User: A lysine on one of the target's helices sits between two antibody aspartates. The target is a Bacteroidales bacterium protein containing a type I restriction enzyme HsdR N-terminal domain, and the binder is an antibody Fv.

Target: MQAKQGLEMSQIFDPIRKKYVARTPEEEVRQYIISLLLEKLLIPSSHIAVEQGFKYNDLQYRADIVVYDSHLTPVMLVECKAPSVSLSDSVIEQVVRYNFVLKVAYIMISNGNKTYLCKWNPQEEKYIFADDIPTYEQLNAQ

Starting binder: VH: QVQLQQSGPELEKPGASVKISCKASGYTSLFVTMNWVKQSHGKSLEWIGLIDVDLGTTSYNQKFRGKATLTVDKSSSTAYMDLLSLTSEDSAVYFCARVNLFLEGNFYWGSGTPVTVSS VL: DIELTQSPAIMSASPGEKVTMTCSASSSNNDFHWYQQKSGTSPKRWIYDISNLESGVPGRFSGSGSGNSYSLTISSVEAEDDATYYCQQKLFMTLTFGSGTKVEIK

Predicted structure:
């Protein structure tokens, strides 16, 4: 069919970065999760960062999505996987281990079809699965 | 443990409309969707579309755009499907199926609502 | 859109036989499941995420798949396995069923 249709199918709009980005299976998941954060958890777009790099103890880290509370402190990290990636216990543990040093309140892992939420438990000094996903109001009350 | 109660059988004339319902035992999660599936006698299952029970947003199979309309009444935990301009090809059993996408959601099927369109 | 091509449409088997049915997907990177439907009942998810049996599903059932090709196998069929089996795939807010494989136990 038309070449213009092919071009539009090769890119997807990112409302956080306010630009079109390459459409990959993982990017489709990332954009789907961003829409849920905005529309269901009511997180302001100004408090979401996408593919943000930062340093901690001289090590470089990069998170797929970072949610900041009203004091601009990271409160949730989101790791997006392509839909073909199964979210086994070992995959979840790897994501948690990679982000562990930041000790944010929540780590979310999603492949677009399944989504897991891990909450920091200070008594056991580890992340445990959460039963509920917090709204932005609940994230700010920490 | 979730139960879906669908409305009873419908008999209609060509050109009419019908509204069938699917009541759930409460919508307790932000990530619940209600799906609708058509099964004609002796034929395969066809996905019609889904509705996000919290936001009311919909996604349709293109074949059913203009034929089916999905709505939800959050206060009564009831999802609805309207079928418009009925023809004999709309005679089928229509299932609702609930999905909770958070933490390994399962699909829960209703018992089905038969719709018969005859002249 | 997702397309699923399921085969065969119908098969007959004697008790104790091994049967295998297949499903080809037009799109990779999607969530894939098998459903069982007996006459007069709603479909039931039977195998989820390619190879995981639902609770109460007999161990004679198995699922496998790689790339765009998926299989459901019954190692030794029994009379209660007489049903239609559907593959099903989901990506985000889009869902599709295969045309079904009717298994008739003689």
């Amino acid at each position: 069919m038309q070449a213009k249709q092919g071009l539009e199918m090769s890119q997807i709009f990112d409302p956080i970065r306010k630009k079109y980005v390459a459409r990959t299976p993982e990017e489709e998941v990332r954009q789907y999760i961003i829409s849920l954060l905005l529309e269901k958890l009511l997180i302001p777009s100004s408090h979401i960062a996408v593919e943000q790099g930062f340093k901690y103890n001289d090590l470089q880290y990069r998170a797929d999505i970072v949610v900041y509370d009203s004091h601009l402190t990271p409160v949730m990290l989101v790791e997006c996987k392509a839909p073909s990636v199964s979210l086994s216990d070992s995959v979840i543990e790897q994501v948690v281990r990679y982000n562990f040093v930041l000790k944010v309140a929540y780590i979310m892992i999603s492949n677009g079809n399944k989504t897991y939420l891990c909450k920091w438990n200070p008594q056991e000094e580890k992340y445990i699965f959460a039963d509920d996903i917090p709204t932005y109001e609940q994230l700010n009350a920490q | 443990q979730v139960q879906l109660q669908q409305s009873g059988p419908e008999l209609e004339k060509p050109g009419a409309s019908v509204k069938i319902s699917c009541k759930a035992s409460g919508y307790t999660s932000l990530f619940v969707t209600m799906n609708w599936v058509k099964q004609s006698h002796g034929k395969s299952l066809e996905w019609i579309g889904l509705i996000d029970v919290d936001l009311g947003t919909t996604s349709y199979n293109q074949k059913f755009r203009g034929k089916a309309t999905l709505t939800v009444d959050k206060s009564s935990s009831t999802a609805y499907m309207d079928l418009l301009s009925l023809t004999s090809e709309d005679s089928a059993v229509y299932f609702c199926a609930r999905v909770n996408l958070f933490l390994e959601g399962n699909f829960y099927w209703g018992s089905g609502t038969p719709v018969t369109v005859s002249s | 859109d997702i397309e699923l091509t399921q085969s065969p449409a119908i098969m007959s088997a004697s008790p104790g036989e091994k049967v295998t049915m297949t499903c080809s997907a037009s799109s990779s990177n999607n969530d894939f499941h098998w459903y069982q439907q007996k006459s007069g009942t709603s479909p039931k998810r039977w195998i989820y995420d390619i190879s995981n049996l639902e609770s109460g599903v007999p161990g004679r059932f198995s699922g496998s798949g790689s790339g765009n090709s998926y299989s459901l196998t019954i190692s030794s069929v029994e009379a209660e396995d007489d049903a239609t089996y559907y593959c099903q795939q989901k990506l985000f807010m889009t869902l599709t069923f295969g045309s079904g494989t009717k298994v008739e136990i003689k």

How should I read the variants?

Advisor: Structures and outcomes alike are computed, not measured. Numbering is sequential along each chain. H: and L: mark the binder's heavy and light chains; unprefixed residues, like that lysine, Lys40, are the target's. Each variant is compared with the baseline, the best design so far.

User: H:Phe102, in CDR-H3, lies against Leu117, Asp131 and Ile133, while L:Asn29 grazes Pro83 and Ser84. Would H:Phe102Trp/L:Asn29Tyr be worth keeping?

Advisor: No, predicted binding declines. Tryptophan reaches more residues and hydrogen-bonds to Asp131's backbone, and tyrosine meets Ser84. However, L:Asp31 and L:Phe92 lose contacts with Asn113, so the added bulk may unseat the light chain.

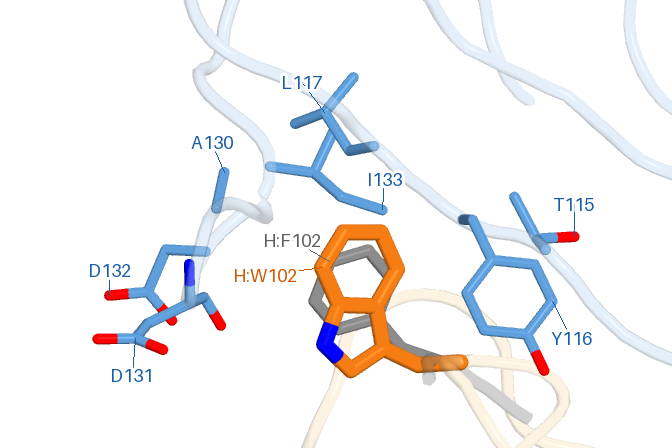
H:Phe102Trp near Leu117, Asp131 and Ile133, with the old side chain gray, the new orange and the target blue. Here and below, any dashes link polar atoms that lie close in one sampled model; only those that persist from model to model count as bonds in the text.

User: L:Asn30 has no stable contact, and L:Leu91, in CDR-L3, rests on Pro83. Does L:Asn30Asp/L:Leu91Tyr weaken or strengthen the grip?

Advisor: It strengthens the modelled grip and becomes the baseline. Aspartate hydrogen-bonds to Ser86, and tyrosine covers Pro83 and Ser84. Rings pack well against proline, so both edits plausibly help secure this target loop.

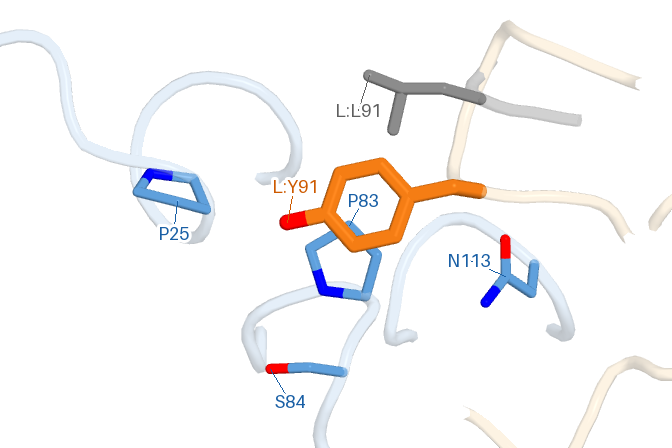
L:Leu91Tyr beside Pro83 and Ser84.

User: H:Thr33 has no lasting contact, and L:Lys90 hydrogen-bonds to Gly112's backbone. With H:Thr33Gln/L:Lys90Leu, does the binder hold on differently?

Advisor: Yes, it is predicted to hold better, and both edits carry forward. Glutamine only brushes Tyr32, and leucine Asn113, which explains little. Removing a positive charge near Lys114 may help.

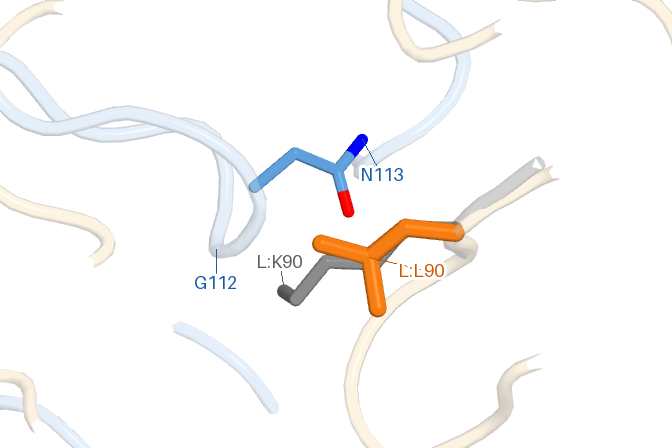
L:Lys90Leu beside Gly112 and Asn113.

User: H:Phe102 now touches Thr115, Leu117 and Asp131 through Ile133; L:Asn29 skims Pro83 and Asn113. Is H:Phe102Tyr/L:Asn29Trp likely to reinforce the interaction?

Advisor: No, it is expected to undermine it. Tyrosine keeps only Thr115 and Ile133, while tryptophan meets Ser84. The hydroxyl may suit this partly hydrophobic patch poorly, though the bulky tryptophan could also be responsible.

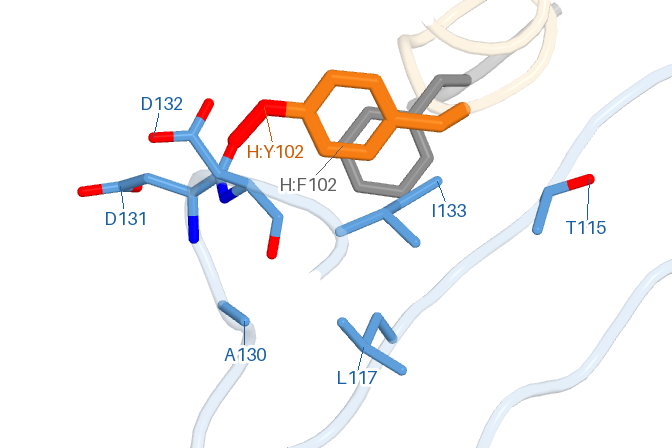
H:Phe102Tyr near Thr115, Leu117 and Ile133.

User: H:Leu55, in CDR-H2, lines the helix at Tyr32, Ser35, Leu36 and Glu39; L:Tyr91 covers Pro83 and Ser84. Which way does H:Leu55Phe/L:Tyr91Leu shift affinity?

Advisor: Downward, by prediction. Phenylalanine adds Lys40, but leucine gives up Ser84, and H:Lys74 comes close to the like-charged Lys40. Lost coverage or repulsion could account for it.

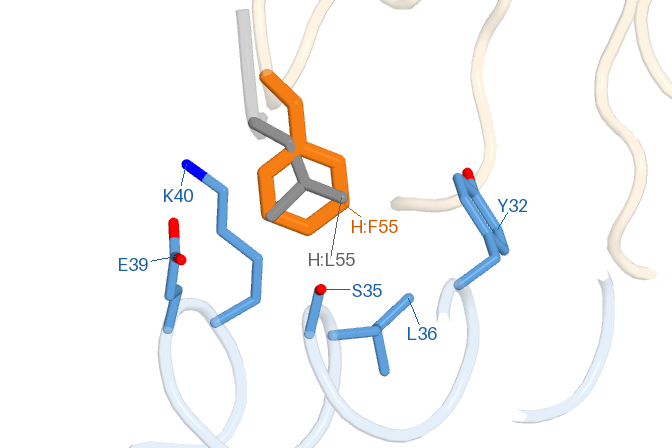
H:Leu55Phe along Tyr32, Leu36 and Glu39.

User: H:Asn100 and H:Leu103, in CDR-H3, lack stable target contacts. I can only afford improvements. Does H:Asn100Asp/H:Leu103Gly qualify?

Advisor: It qualifies: computed binding rises, making this the baseline. Glycine forms a backbone-to-backbone hydrogen bond with Thr115, perhaps because shedding the side chain lets the loop approach the target strand. H:Thr28 and H:Ser29 gain hydrogen bonds to Lys40 and Asp132. The aspartate makes no stable contact, but could shape the loop.

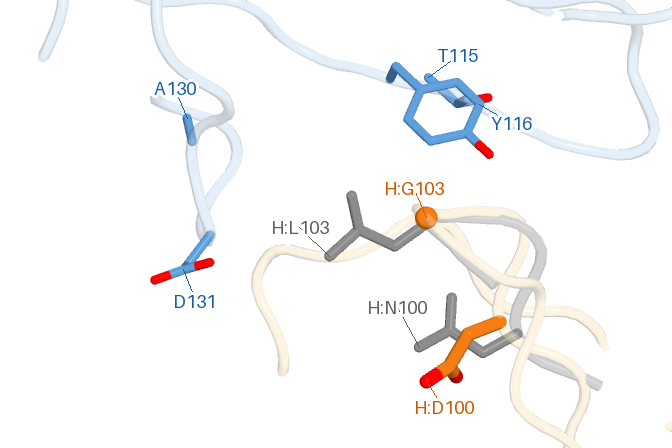
H:Asn100Asp/H:Leu103Gly near Thr115 and Tyr116.

User: L:Asn29 grazes Pro83, Ser84 and Asn113, and L:Tyr91 covers the first two. Is L:Asn29Ser/L:Tyr91Leu worth adopting?

Advisor: No, predicted binding declines sharply. Serine has no steady contact and leucine merely brushes Asn113, which probably leaves the Pro83 loop poorly held. Those H:Thr28 and H:Ser29 bonds also disappear.

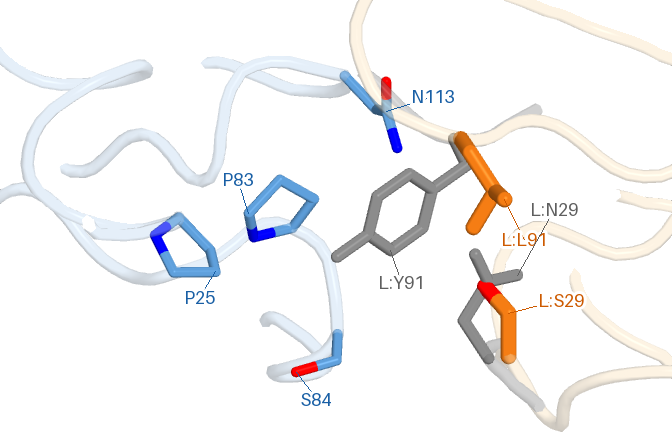
L:Asn29Ser/L:Tyr91Leu near Pro83, Ser84 and Asn113.

User: H:Leu55 lines the helix, and L:Asp30 hydrogen-bonds to Ser86. Does H:Leu55Phe/L:Asp30Gln tighten or loosen the grip?

Advisor: It loosens the modelled grip. Phenylalanine again adds Lys40, while glutamine touches Ser86 without the hydrogen bond. That bond may matter, although phenylalanine, common to two setbacks, is also suspect.

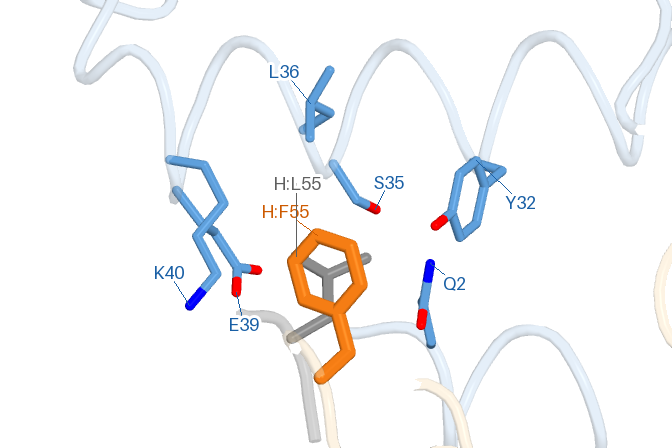
H:Leu55Phe beside Leu36, Glu39 and Lys40.

User: H:Leu55 contacts four helix residues, and L:Leu90 skims Asn113. Does swapping in H:Leu55Ser/L:Leu90Met change the hold?

Advisor: Yes, the predicted hold is far weaker. Methionine skims Asn113 just as leucine does, but serine retains only a glancing contact with Glu39. Lost hydrophobic packing against the helix is the likelier cause.

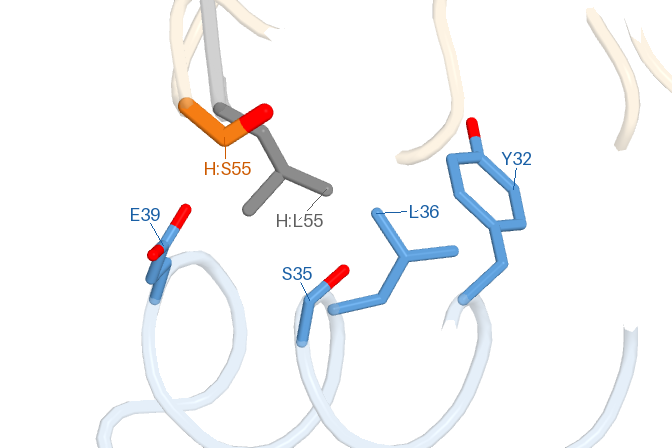
H:Leu55Ser near Tyr32, Leu36 and Glu39.

User: H:Phe31, in CDR-H1, nestles among Ile33, Leu36, Lys40, Leu41, Met108, Thr115 and Ile133; L:Asn29 still grazes the Pro83 loop. Should H:Phe31Leu/L:Asn29Met reinforce the interaction?

Advisor: No, it is expected to undermine it. Methionine meets Ser84, but leucine keeps only Leu36, Thr115 and Ile133, probably underfilling this largely hydrophobic pocket.

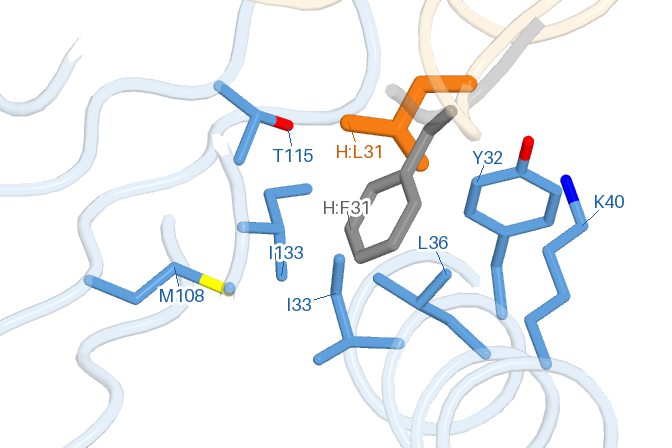
H:Phe31Leu among Ile33, Leu36, Met108 and Ile133.

User: H:Phe107 has no stable target contact, and L:Tyr91 rests on Pro83 and Ser84. Predict how H:Phe107Tyr/L:Tyr91Leu shifts affinity.

Advisor: Predicted affinity drops. The new tyrosine makes no stable contact either, and leucine keeps only Pro83. Three setbacks sharing L:Tyr91Leu suggest the ring matters, though none isolates it.

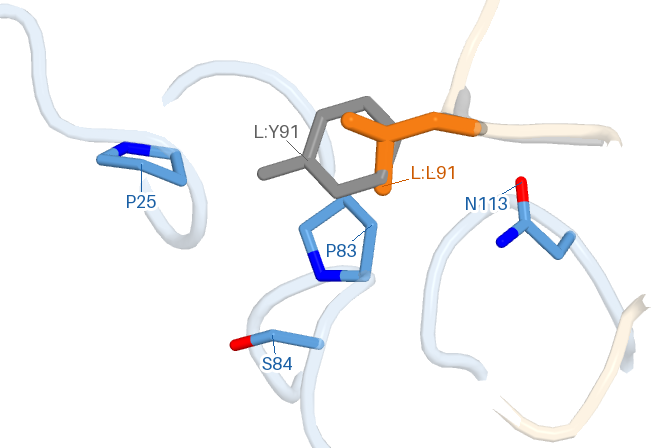
L:Tyr91Leu beside Pro83 and Ser84.

User: H:Phe31 fills its pocket, and L:Leu90 brushes Asn113. Does H:Phe31Tyr/L:Leu90Arg qualify as an improvement?

Advisor: It doesn't; computed binding goes down. Tyrosine gains Tyr32 but loses Lys40, Leu41, Met108 and Ile133, and arginine puts positive charge near Lys114. A hydroxyl in a greasy pocket and charge repulsion are both plausible costs.

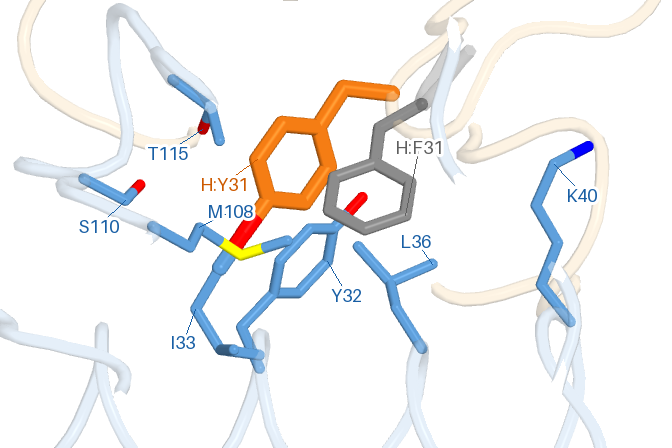
H:Phe31Tyr among Tyr32, Ile33, Leu36 and Met108.

User: H:Asp54 forms a salt bridge with Lys40, while H:Thr57 has no lasting contact. Would H:Asp54Thr/H:Thr57Ile be worth keeping?

Advisor: No, predicted binding declines. Threonine touches Glu39 and Lys40 but has no charge to pair, and isoleucine finds no partner. The missing salt bridge is the likely reason.

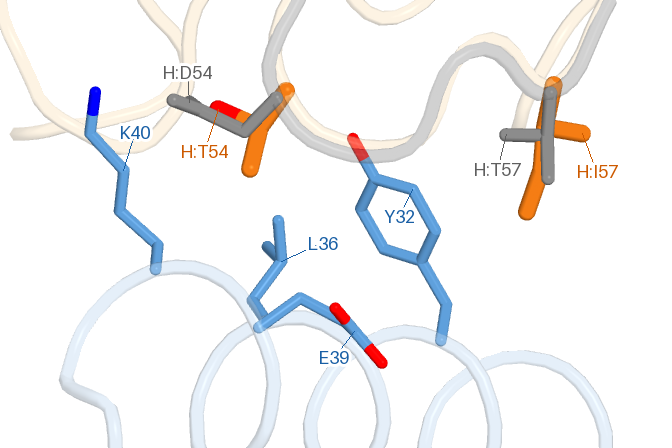
H:Asp54Thr/H:Thr57Ile near Glu39 and Lys40.

User: H:Asp54 pairs with Lys40, and H:Phe102 covers Thr115, Leu117, Ala130, Asp131 and Ile133. Does H:Asp54Gln/H:Phe102Met weaken or strengthen the grip?

Advisor: It greatly weakens the modelled grip. Glutamine touches Lys40 without a salt bridge, and methionine keeps only Thr115 and Ile133. H:Asp52 picks up the lysine, but apparently cannot offset the combined losses.

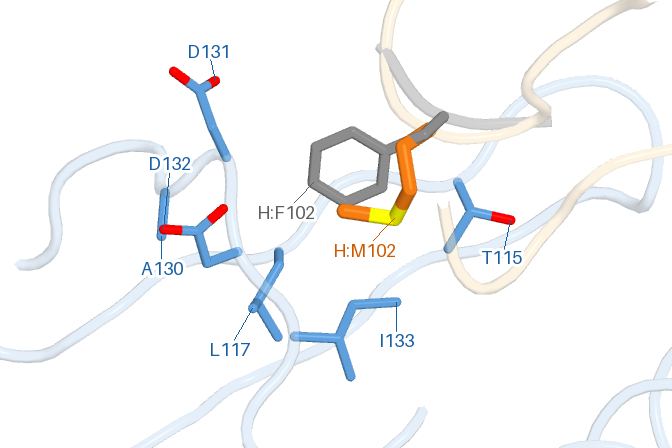
H:Phe102Met near Thr115, Leu117 and Ile133.

User: H:Gln33 now hydrogen-bonds to Tyr32; L:Asp31 hydrogen-bonds to Asn113 and forms a salt bridge with Lys114. Does H:Gln33Phe/L:Asp31Trp hold any differently?

Advisor: Yes, it is predicted to hold less well. The rings lie against Tyr32 and Asn113, but all three polar interactions vanish. Packing alone seems a poor substitute here.

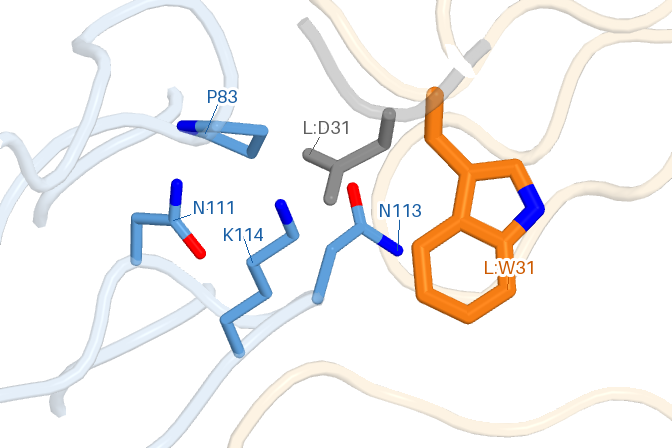
L:Asp31Trp beside Asn113 and Lys114.

User: H:Leu101 touches Tyr32 and bonds to Thr115 through its backbone; L:Tyr91 covers Pro83 and Ser84. Is H:Leu101Ile/L:Tyr91Pro likely to reinforce the interaction?

Advisor: No, it is expected to undermine it. Isoleucine preserves those contacts and adds Asn113, whereas proline leaves Pro83 and Ser84 and only grazes Asn113. Losing the tyrosine is the more likely cause.

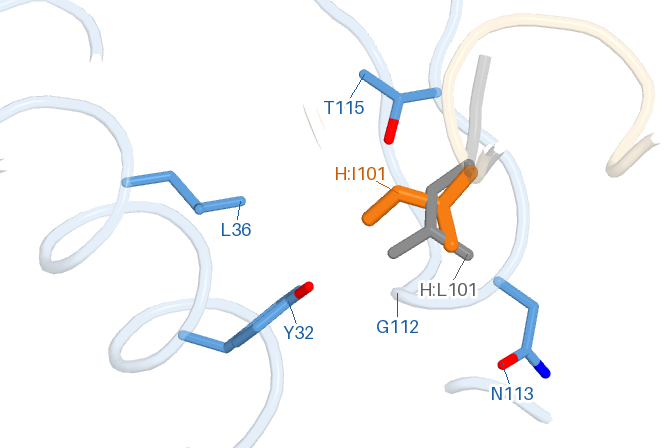
H:Leu101Ile near Tyr32, Asn113 and Thr115.

User: Which design comes out best, and what does this target want?

Advisor: The best carries H:Thr33Gln/H:Asn100Asp/H:Leu103Gly/L:Asn30Asp/L:Lys90Leu/L:Leu91Tyr. It is predicted to bind far better than the start, with a confidently modelled interface.

Final binder: VH: QVQLQQSGPELEKPGASVKISCKASGYTSLFVQMNWVKQSHGKSLEWIGLIDVDLGTTSYNQKFRGKATLTVDKSSSTAYMDLLSLTSEDSAVYFCARVDLFGEGNFYWGSGTPVTVSS VL: DIELTQSPAIMSASPGEKVTMTCSASSSNDDFHWYQQKSGTSPKRWIYDISNLESGVPGRFSGSGSGNSYSLTISSVEAEDDATYYCQQLYFMTLTFGSGTKVEIK

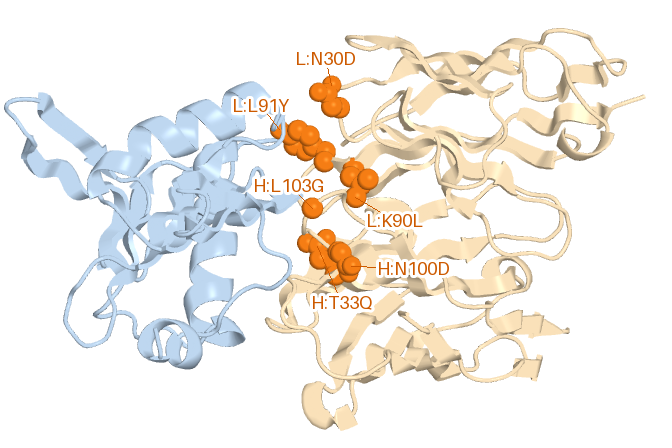
The final complex, target pale blue and binder pale orange, with changed side chains as orange spheres.

Edits come in pairs, so individual roles are inferred. The predictions favor phenylalanine at H:31 in the hydrophobic pocket and at H:102 by Leu117 and Ile133, with leucine at H:55 along the helix. They favor tyrosine at L:91 over Pro83 and Ser84, beside the unedited L:Phe92, which spans Tyr32 and Pro83.

Around that core, they favor aspartates at H:54 for Lys40, L:31 and L:49 for Lys114, and L:30 for Ser86. Glutamine at H:33 can bond to Tyr32, and glycine at H:103 joins H:Leu101 in backbone bonding to Thr115.

They argue against positive charge at L:90, removing those aspartates, and shrinking or enlarging the well-fitted hydrophobic side chains. No replacement for L:Asn29 appears in an improved variant, and extra contacts alone do not ensure better predicted binding.